User: The target is small ribosomal subunit protein bS16 from the Parcubacteria group.

Target sequence: MLVIRLQRIGKKHQAVFRIVLQDSRWKPQGKALEMLGFYNPHSKEKQIQTERVKFWISKGAQPSPTLHNMFVDAGIVTGEKVKHWQPKKGQAGKAKTEAKAEPVKEKIVAEASPAEVAS

Starting nanobody, numbered sequentially: QVQLVESGGGPVEAGGSLRLSCAASGRTSSIYVYAWFRQAPGKEREFLSVLIWGIGYTSIADSVKGRFTMSRDPAKITVYLQMNGLKPEDTAVYYCAAGNPFQARDFEDPDDYDDWGQGTQVTVSS

This is the structural model for those sequences.
Amino acid sequence: MLVIRLQRIGKKHQAVFRIVLQDSRWKPQGKALEMLGFYNPHSKEKQIQTERVKFWISKGAQPSPTLHNMFVDAGIVTGEKVKHWQPKKGQAGKAKTEAKAEPVKEKIVAEASPAEVAS
Amino acid sequence: QVQLVESGGGPVEAGGSLRLSCAASGRTSSIYVYAWFRQAPGKEREFLSVLIWGIGYTSIADSVKGRFTMSRDPAKITVYLQMNGLKPEDTAVYYCAAGNPFQARDFEDPDDYDDWGQGTQVTVSS
Repeated sequence: MLVIRLQRIGKKHQAVFRIVLQDSRWKPQGKALEMLGFYNPHSKEKQIQTERVKFWISKGAQPSPTLHNMFVDAGIVTGEKVKHWQPKKGQAGKAKTEAKAEPVKEKIVAEASPAEVAS
Repeated sequence: QVQLVESGGGPVEAGGSLRLSCAASGRTSSIYVYAWFRQAPGKEREFLSVLIWGIGYTSIADSVKGRFTMSRDPAKITVYLQMNGLKPEDTAVYYCAAGNPFQARDFEDPDDYDDWGQGTQVTVSS
């Protein structure tokens, strides 16, 4: 299964992230199939390869919850944000649910090509 | 395919400060990474700092941390290296480099950079 993940790079006190396409069975900090952008959590600056992200999502790639929410904020996908903390899905024998199910996938809305992100 | 032009080098007294500039032209990209390296006579190029253009991220080599800082001017496609507390051992040719970091795991390897400036000489007198 294809996934879109944040891959940490940089020094321990100056974290920056690559946005990468990987096989879900690969190590998160290992090789990537494609680099899809950068994210600086301190400045909140993002550079996203929007066309490539939309393409891979249309092919069934699953973004992490953090990236899904980032893509909603950036207008790359439509839908509701997902909370970072969620109970295990498909947990048999658990009757109490305060967490909602994951948001329903929405179709990708075409946007103008985002060569650069102005902040 | 980015042209890089360094400026701001020259002689400076020990303890002094200098700001290097690197003006980029050509086909720049928001995913480009810019770096400063230096090379003293008879030594290999040494990584100093890196900047990821599209997000403004910077990182400084431990050897110059606290003395050197890297920054950018988005309006001019220019990166800077501010050098404070200069020492004679900082005497070198300083190079600006740019690259597309698709498979790079860190930004310290000169071989990951496609484009290089001609260098600017910094000479620190005691």

Advisor: Every structure and binding effect described here is a computed prediction, not a measurement.

User: The first round changes the binder's isoleucine 55 to lysine, tyrosine 57 to leucine and phenylalanine 102 to histidine. On the target, Ile55 touches Phe38, Asn40, Glu45 and Lys46, Tyr57 touches Val16 and hydrogen-bonds to Gln14's backbone, and Phe102 meets Glu34 and Met35. What happens?

Advisor: The variant scores far below the parent, with no reliable pose. Altering three packing residues at once probably costs too much nonpolar contact, though none can be singled out.

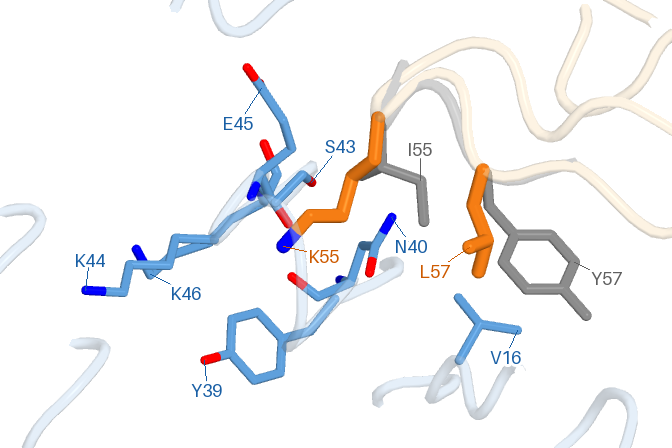
Isoleucine 55 to lysine and tyrosine 57 to leucine near target Val16, Asn40 and Glu45, with old side chains gray, new ones orange and target residues blue. Throughout, dashed lines are the polar contacts of just the one model drawn; only those that persist from model to model count as bonds in the text.

User: What about glutamine 103 to valine, in CDR3? The glutamine only grazes target Ala32.

Advisor: Predicted binding is weaker, and the binder's placement becomes uncertain. So faint a contact does not explain the loss.

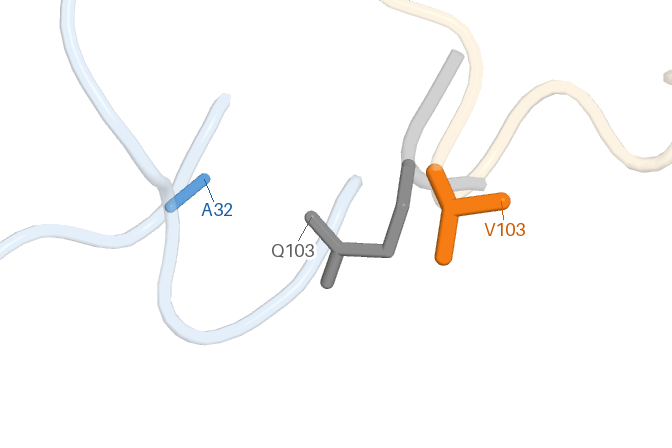
Glutamine 103 to valine beside target Ala32.

User: And serine 29 to aspartate with tyrosine 57 to tryptophan? Ser29 has no stable contact, while Tyr57 rests on target Gln14 and Val16.

Advisor: This is a predicted gain, and the pair becomes the parent. Trp57 keeps both contacts and the hydrogen bond to Gln14's backbone, and also reaches target Gly10. Binder Val33 now meets target Phe38. Asp29 stays clear of the target, so the broader ring is the likelier cause, though it is not tested alone.

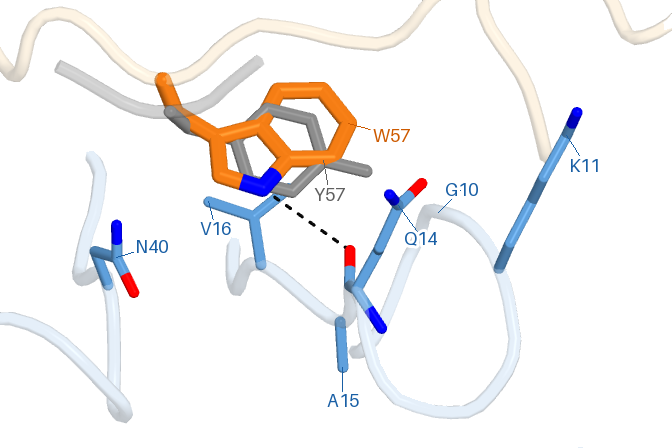
Tyrosine 57 to tryptophan near target Gly10, Gln14 and Val16.

User: How does glutamine 103 to valine fare in this parent, where the glutamine hydrogen-bonds to the backbone of target Ala32?

Advisor: It is predicted to destabilize the complex. Valine cannot make that side-chain bond and only brushes target Met35. The binder shifts, gaining some CDR3 contacts but losing those of Ile31, Val33 and Ile52 with target Met35, Phe38 and Val16, respectively. The glutamine may help position the loop.

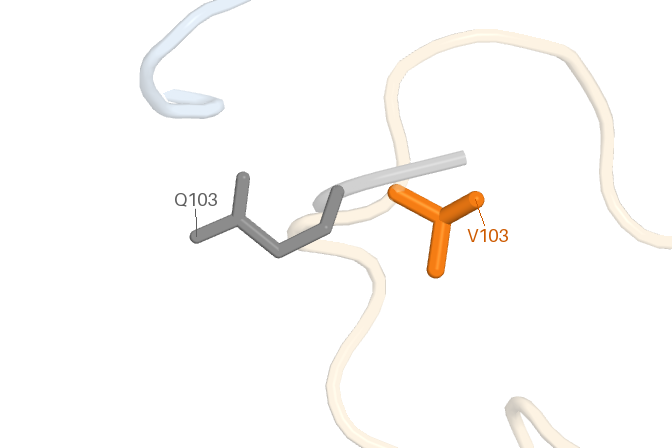
Glutamine 103 to valine, with the parent overlaid on the new pose.

User: Suppose glycine 56 to asparagine accompanies glutamine 103 to valine. Gly56 has no lasting contact, and Gln103 has its bond to target Ala32.

Advisor: The pair scores below the parent. Asn56 skims target Glu45, and Val103 holds nothing. The pose moves again, bringing binder Phe102 onto target Leu36 and Gln49 while Ile31 and Val33 lose packing. The valine could account for this, since it is unfavorable alone.

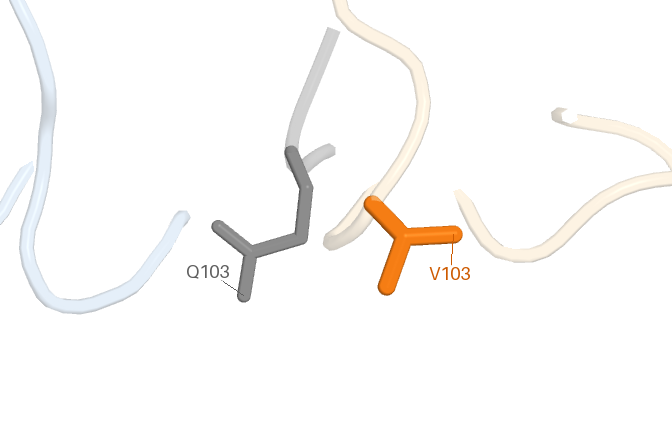
Glutamine 103 to valine, with the parent superimposed on the variant's pose.

User: What does phenylalanine 107 to isoleucine do? The ring lies against target Ile9.

Advisor: It brings a large predicted loss and leaves no dependable pose. Both residues are hydrophobic, so the ring's size and flat shape probably matter, either against Ile9 or in supporting CDR3.

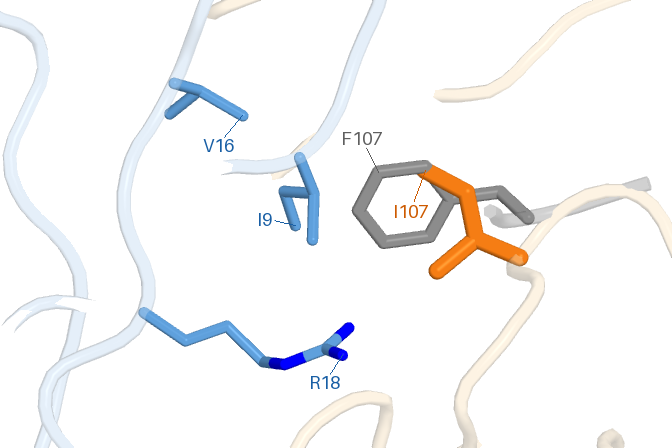
Phenylalanine 107 to isoleucine near target Ile9, Val16 and Arg18.

User: And isoleucine 52 to lysine? This CDR2 residue sits against target Val16 and Phe38.

Advisor: Predicted binding is much weaker, and the complex cannot be modelled with confidence. Lysine would put a charge on a nonpolar patch near the target's positive Arg18, which is probably costly.

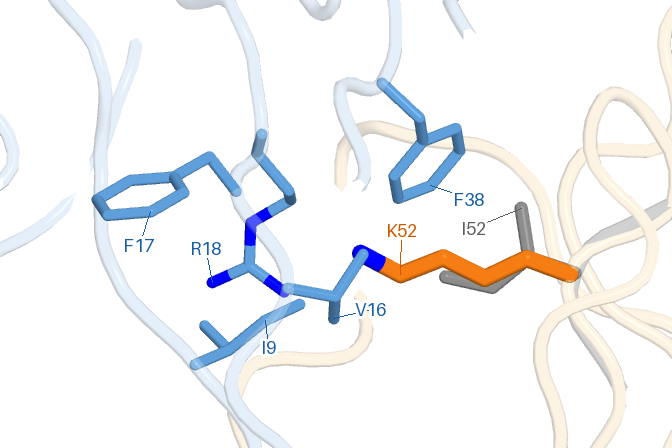
Isoleucine 52 to lysine near target Val16, Arg18 and Phe38.

User: Next come isoleucine 31 to methionine, glutamine 103 to valine and alanine 104 to asparagine. Ile31 contacts target Met35, Phe38, Gln47 and Gln49. Gln103 bonds to target Ala32, and Ala104's backbone to target Arg18. What is the result?

Advisor: Together they are predicted to be harmful. Met31 keeps the isoleucine's partners and adds target Gly37, but positions 103 and 104 both let go. The two lost hydrogen bonds may outweigh any added packing.

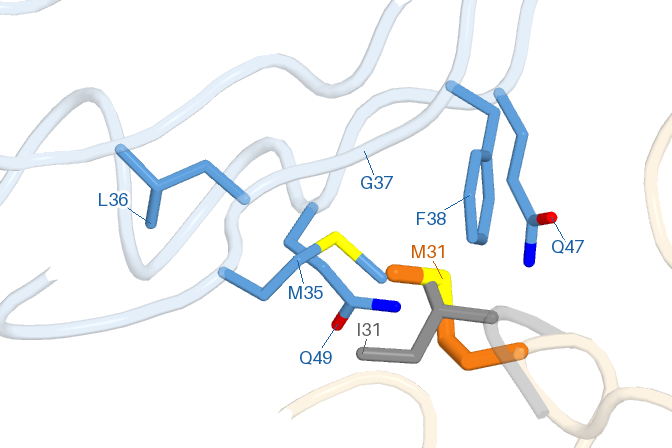
Isoleucine 31 to methionine among target Met35, Gly37, Phe38 and Gln49.

User: What about just isoleucine 31 to methionine and glutamine 103 to valine, replacing those same contacts?

Advisor: This also scores below the parent, so the loss does not require Asn104. Met31 again reaches target Gly37, and binder Ser30 gains a backbone bond to target Gln47. But Val103 merely grazes target Arg18, and binder Val33 leaves target Phe38. Valine 103 remains the common suspect.

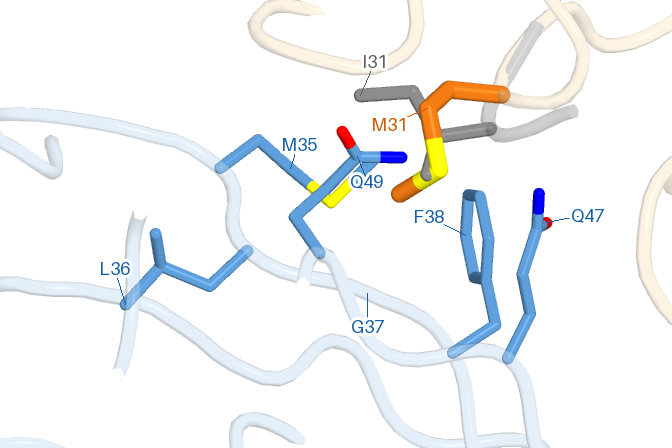
Isoleucine 31 to methionine beside target Gly37, Phe38 and Gln47.

User: How about isoleucine 55 to threonine with proline 101 to leucine? Ile55 spans target Phe38, Asn40 and Glu45 through Gln47, and Pro101's backbone bonds to target Arg18.

Advisor: The predicted loss is large, with no trustworthy pose. Threonine offers less nonpolar surface, and removing proline may loosen CDR3. Either could be responsible.

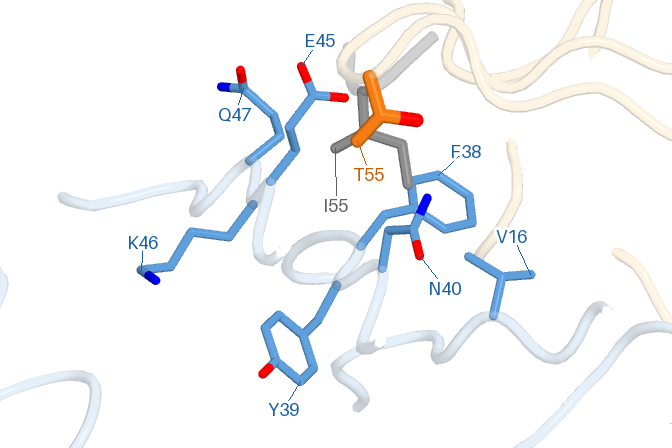
Isoleucine 55 to threonine near target Phe38, Asn40 and Glu45.

User: Now take serine 30 to glycine, isoleucine 31 to methionine and asparagine 100 to lysine. Ser30 hydrogen-bonds to target Gln47, Ile31 touches target Met35, Phe38, Gln47 and Gln49, and Asn100 brushes Met35. How do they fare?

Advisor: They are predicted to stabilize the complex, and all three carry forward into the parent. Gly30 gives up the hydrogen bond, and Lys100 still only brushes Met35. Met31 adds target Leu36 and Gly37 to its partners. Its longer, flexible chain plausibly fits this strand better, but the credit cannot be divided.

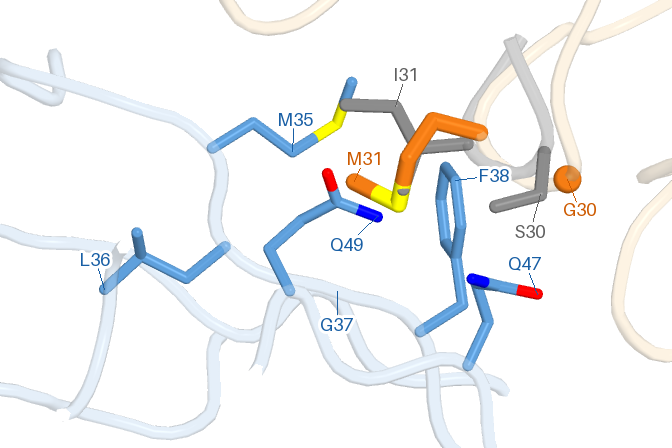
Isoleucine 31 to methionine and serine 30 to glycine near target Met35 through Phe38, Gln47 and Gln49.

User: What follows from glycine 30 to tyrosine and glutamate 108 to lysine? Gly30 hardly reaches target Gln47, and Glu108 has no steady partner.

Advisor: The variant scores far below the parent, although Tyr30 now rests on Gln47. Lys108 makes no stable contact. The contacts do not explain this, but reversing a charge near a target rich in lysine and arginine could contribute.

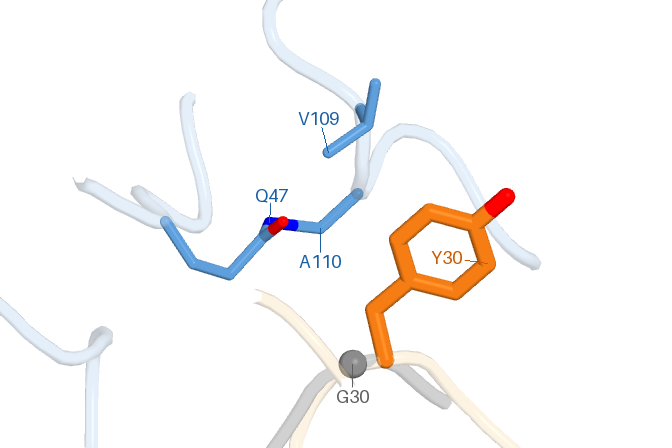
Glycine 30 to tyrosine near target Gln47, Val109 and Ala110.

User: And tryptophan 57 to tyrosine, phenylalanine 102 to threonine and arginine 105 to phenylalanine? On the target, Trp57 covers Gln14 and Val16, Phe102 lies along Ala32 through Met35 with a backbone bond to Arg18, and Arg105 skims Ile9 and Gln29.

Advisor: Predicted binding is far weaker. Tyr57 keeps only Val16, Thr102 scarcely meets Arg18, Phe105 holds nothing, and binder Ala104 loses its bond to Arg18. New contacts, including a salt bridge from binder Glu108 to target Lys11, do not compensate. Lost aromatic surface at 57 and 102 is a plausible cause.

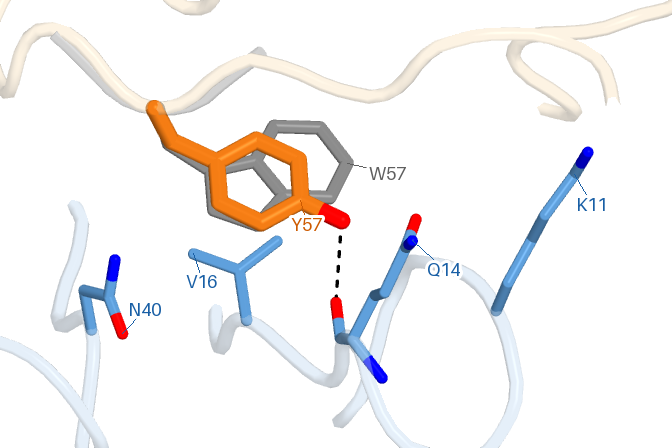
Tryptophan 57 to tyrosine near target Lys11, Gln14 and Val16.

User: What about methionine 31 to leucine, isoleucine 55 to leucine and alanine 104 to aspartate? On the target, Met31 covers Met35 through Phe38, Gln47 and Gln49, Ile55 touches Phe38 and Glu45 through Gln47, and Ala104's backbone bonds to Arg18.

Advisor: These are predicted to be very harmful. Leu31 retains only Gly37, Phe38 and Gln49, while Leu55 trades Gln47 for Tyr39. Asp104 loses the Arg18 bond and forms no salt bridge in its place. Binder Phe102 and Gln103 also release target Glu34 and Ala32. Side-chain shape seems to matter, though the mutations share the blame.

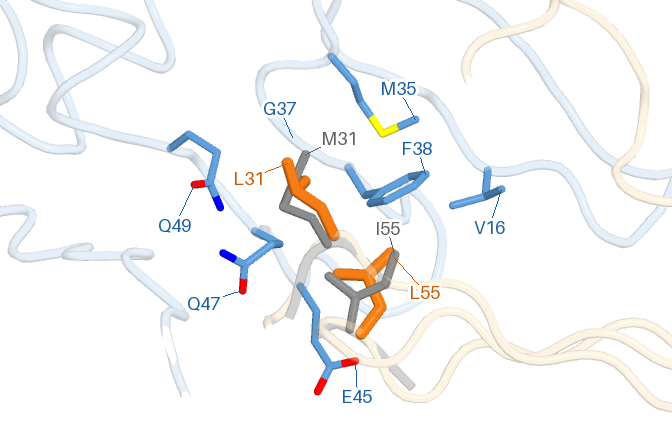
Isoleucine 55 to leucine and methionine 31 to leucine near target Met35, Phe38 and Gln47.

User: How does isoleucine 55 to tryptophan do alone, at that site against target Phe38 and Glu45 through Gln47?

Advisor: It is a large predicted loss, and no convincing pose emerges. The bulky ring probably cannot fit where the compact, branched isoleucine sits.

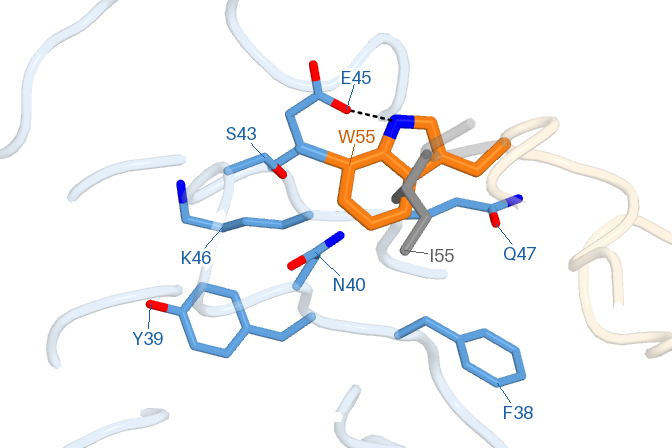
Isoleucine 55 to tryptophan near target Phe38, Asn40 and Glu45.

User: And glycine 56 to asparagine alone? The glycine still has no regular contact.

Advisor: It is predicted to be harmless, scoring about level with the parent, which stays unchanged. Asn56 only skims target Glu45, so there seems to be room but little to gain. This supports blaming Val103 for their earlier joint loss.

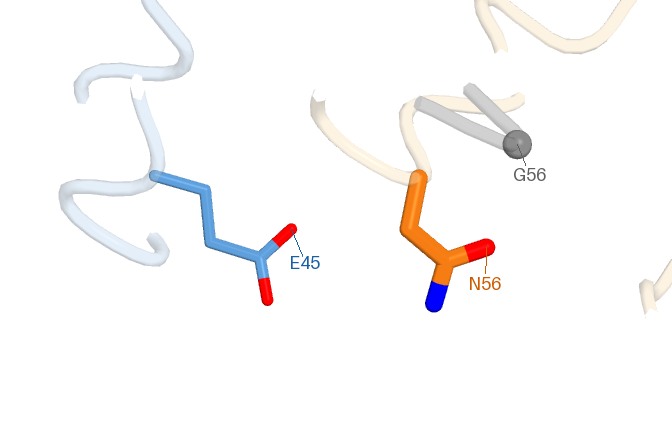
Glycine 56 to asparagine beside target Glu45.

User: What about glycine 56 to glutamate with glutamine 103 to arginine? Gly56 is free of the target, while Gln103 touches target Lys31 and bonds to Ala32's backbone.

Advisor: The pair is predicted to destabilize the complex severely. Glu56 lands near the like-charged target Glu45, and Arg103 loses both contacts, perhaps repelled by Lys31. Either charge could be at fault.

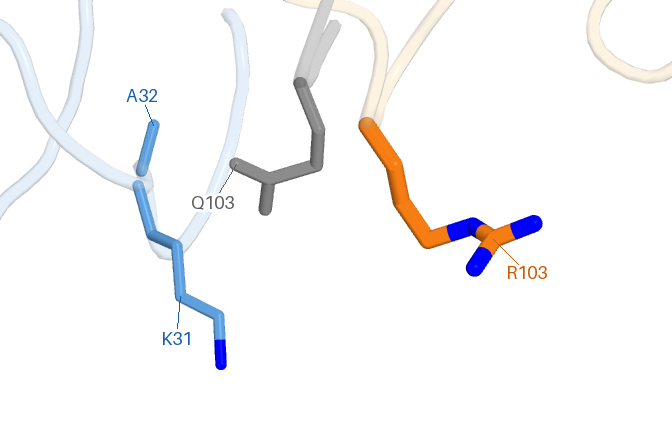
Glutamine 103 to arginine near target Lys31 and Ala32.

User: What does glycine 99 to alanine do? This CDR3 residue has no persistent target contact.

Advisor: It scores above the parent and replaces it. Ala99 stays off the target, but its neighbors rearrange. Binder Pro101 and Gln103 settle on target Met35, and Phe107 reaches target Val16. Meanwhile Pro101 loses its bond to target Arg18, and Phe102 leaves target Glu34 and Met35. The added methyl group probably restricts the loop to a better-fitting shape.

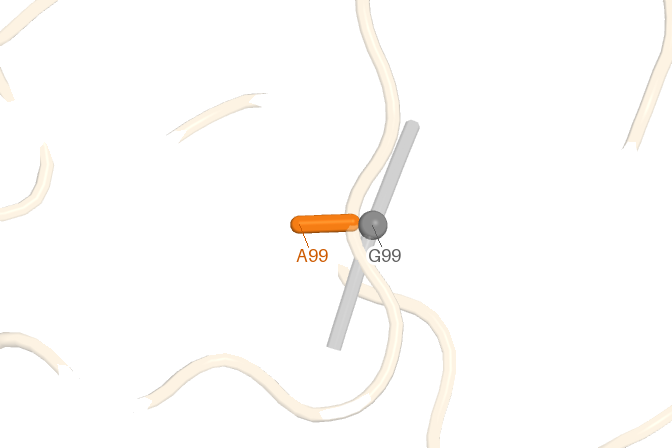
Glycine 99 to alanine, with no target residue close enough to be drawn.

User: Which design is best overall?

Advisor: The one carrying Asp29, Gly30, Met31, Trp57, Ala99 and Lys100. It has a confidently modelled interface, and its predicted binding is far stronger than the starting design's.

Its sequence: QVQLVESGGGPVEAGGSLRLSCAASGRTDGMYVYAWFRQAPGKEREFLSVLIWGIGWTSIADSVKGRFTMSRDPAKITVYLQMNGLKPEDTAVYYCAAAKPFQARDFEDPDDYDDWGQGTQVTVSS

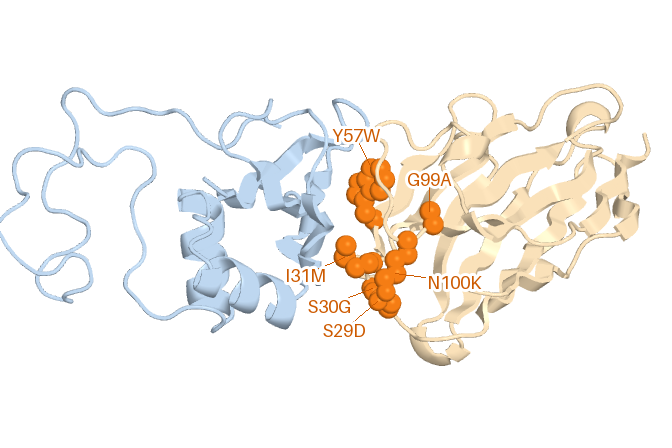
The final complex, with the target pale blue, the binder pale orange and the changed side chains as orange spheres.

User: What does this target want from a binder?

Advisor: The predictions favor well-fitted nonpolar side chains over target Ile9, Val16, Met35 and Phe38. Binder Met31, Val33, Ile52 and Ile55 gather around Phe38, with flexible methionine at 31 and compact isoleucines at 52 and 55. Aromatic rings suit 57, where tryptophan covers target Gln14 and Val16, and 107, where phenylalanine covers target Ile9, Gly10 and Val16.

Polar contacts complete the modelled interface. The backbone of binder residues 102 to 104 bonds to target Arg18, with glutamine favored at 103 and alanine at 99 probably shaping the loop. Binder Arg105 bonds to target Gln29's backbone and Ser59 to target Gln14, while framework Ile60 and Asp62 hold target Lys11.

The predictions disfavor lysine at 52, tryptophan at 55, isoleucine at 107 and valine at 103. With less certainty, because these appear only in combinations, they also argue against replacing Phe102 or Ala104 and against placing like charges beside target Glu45 or Lys31.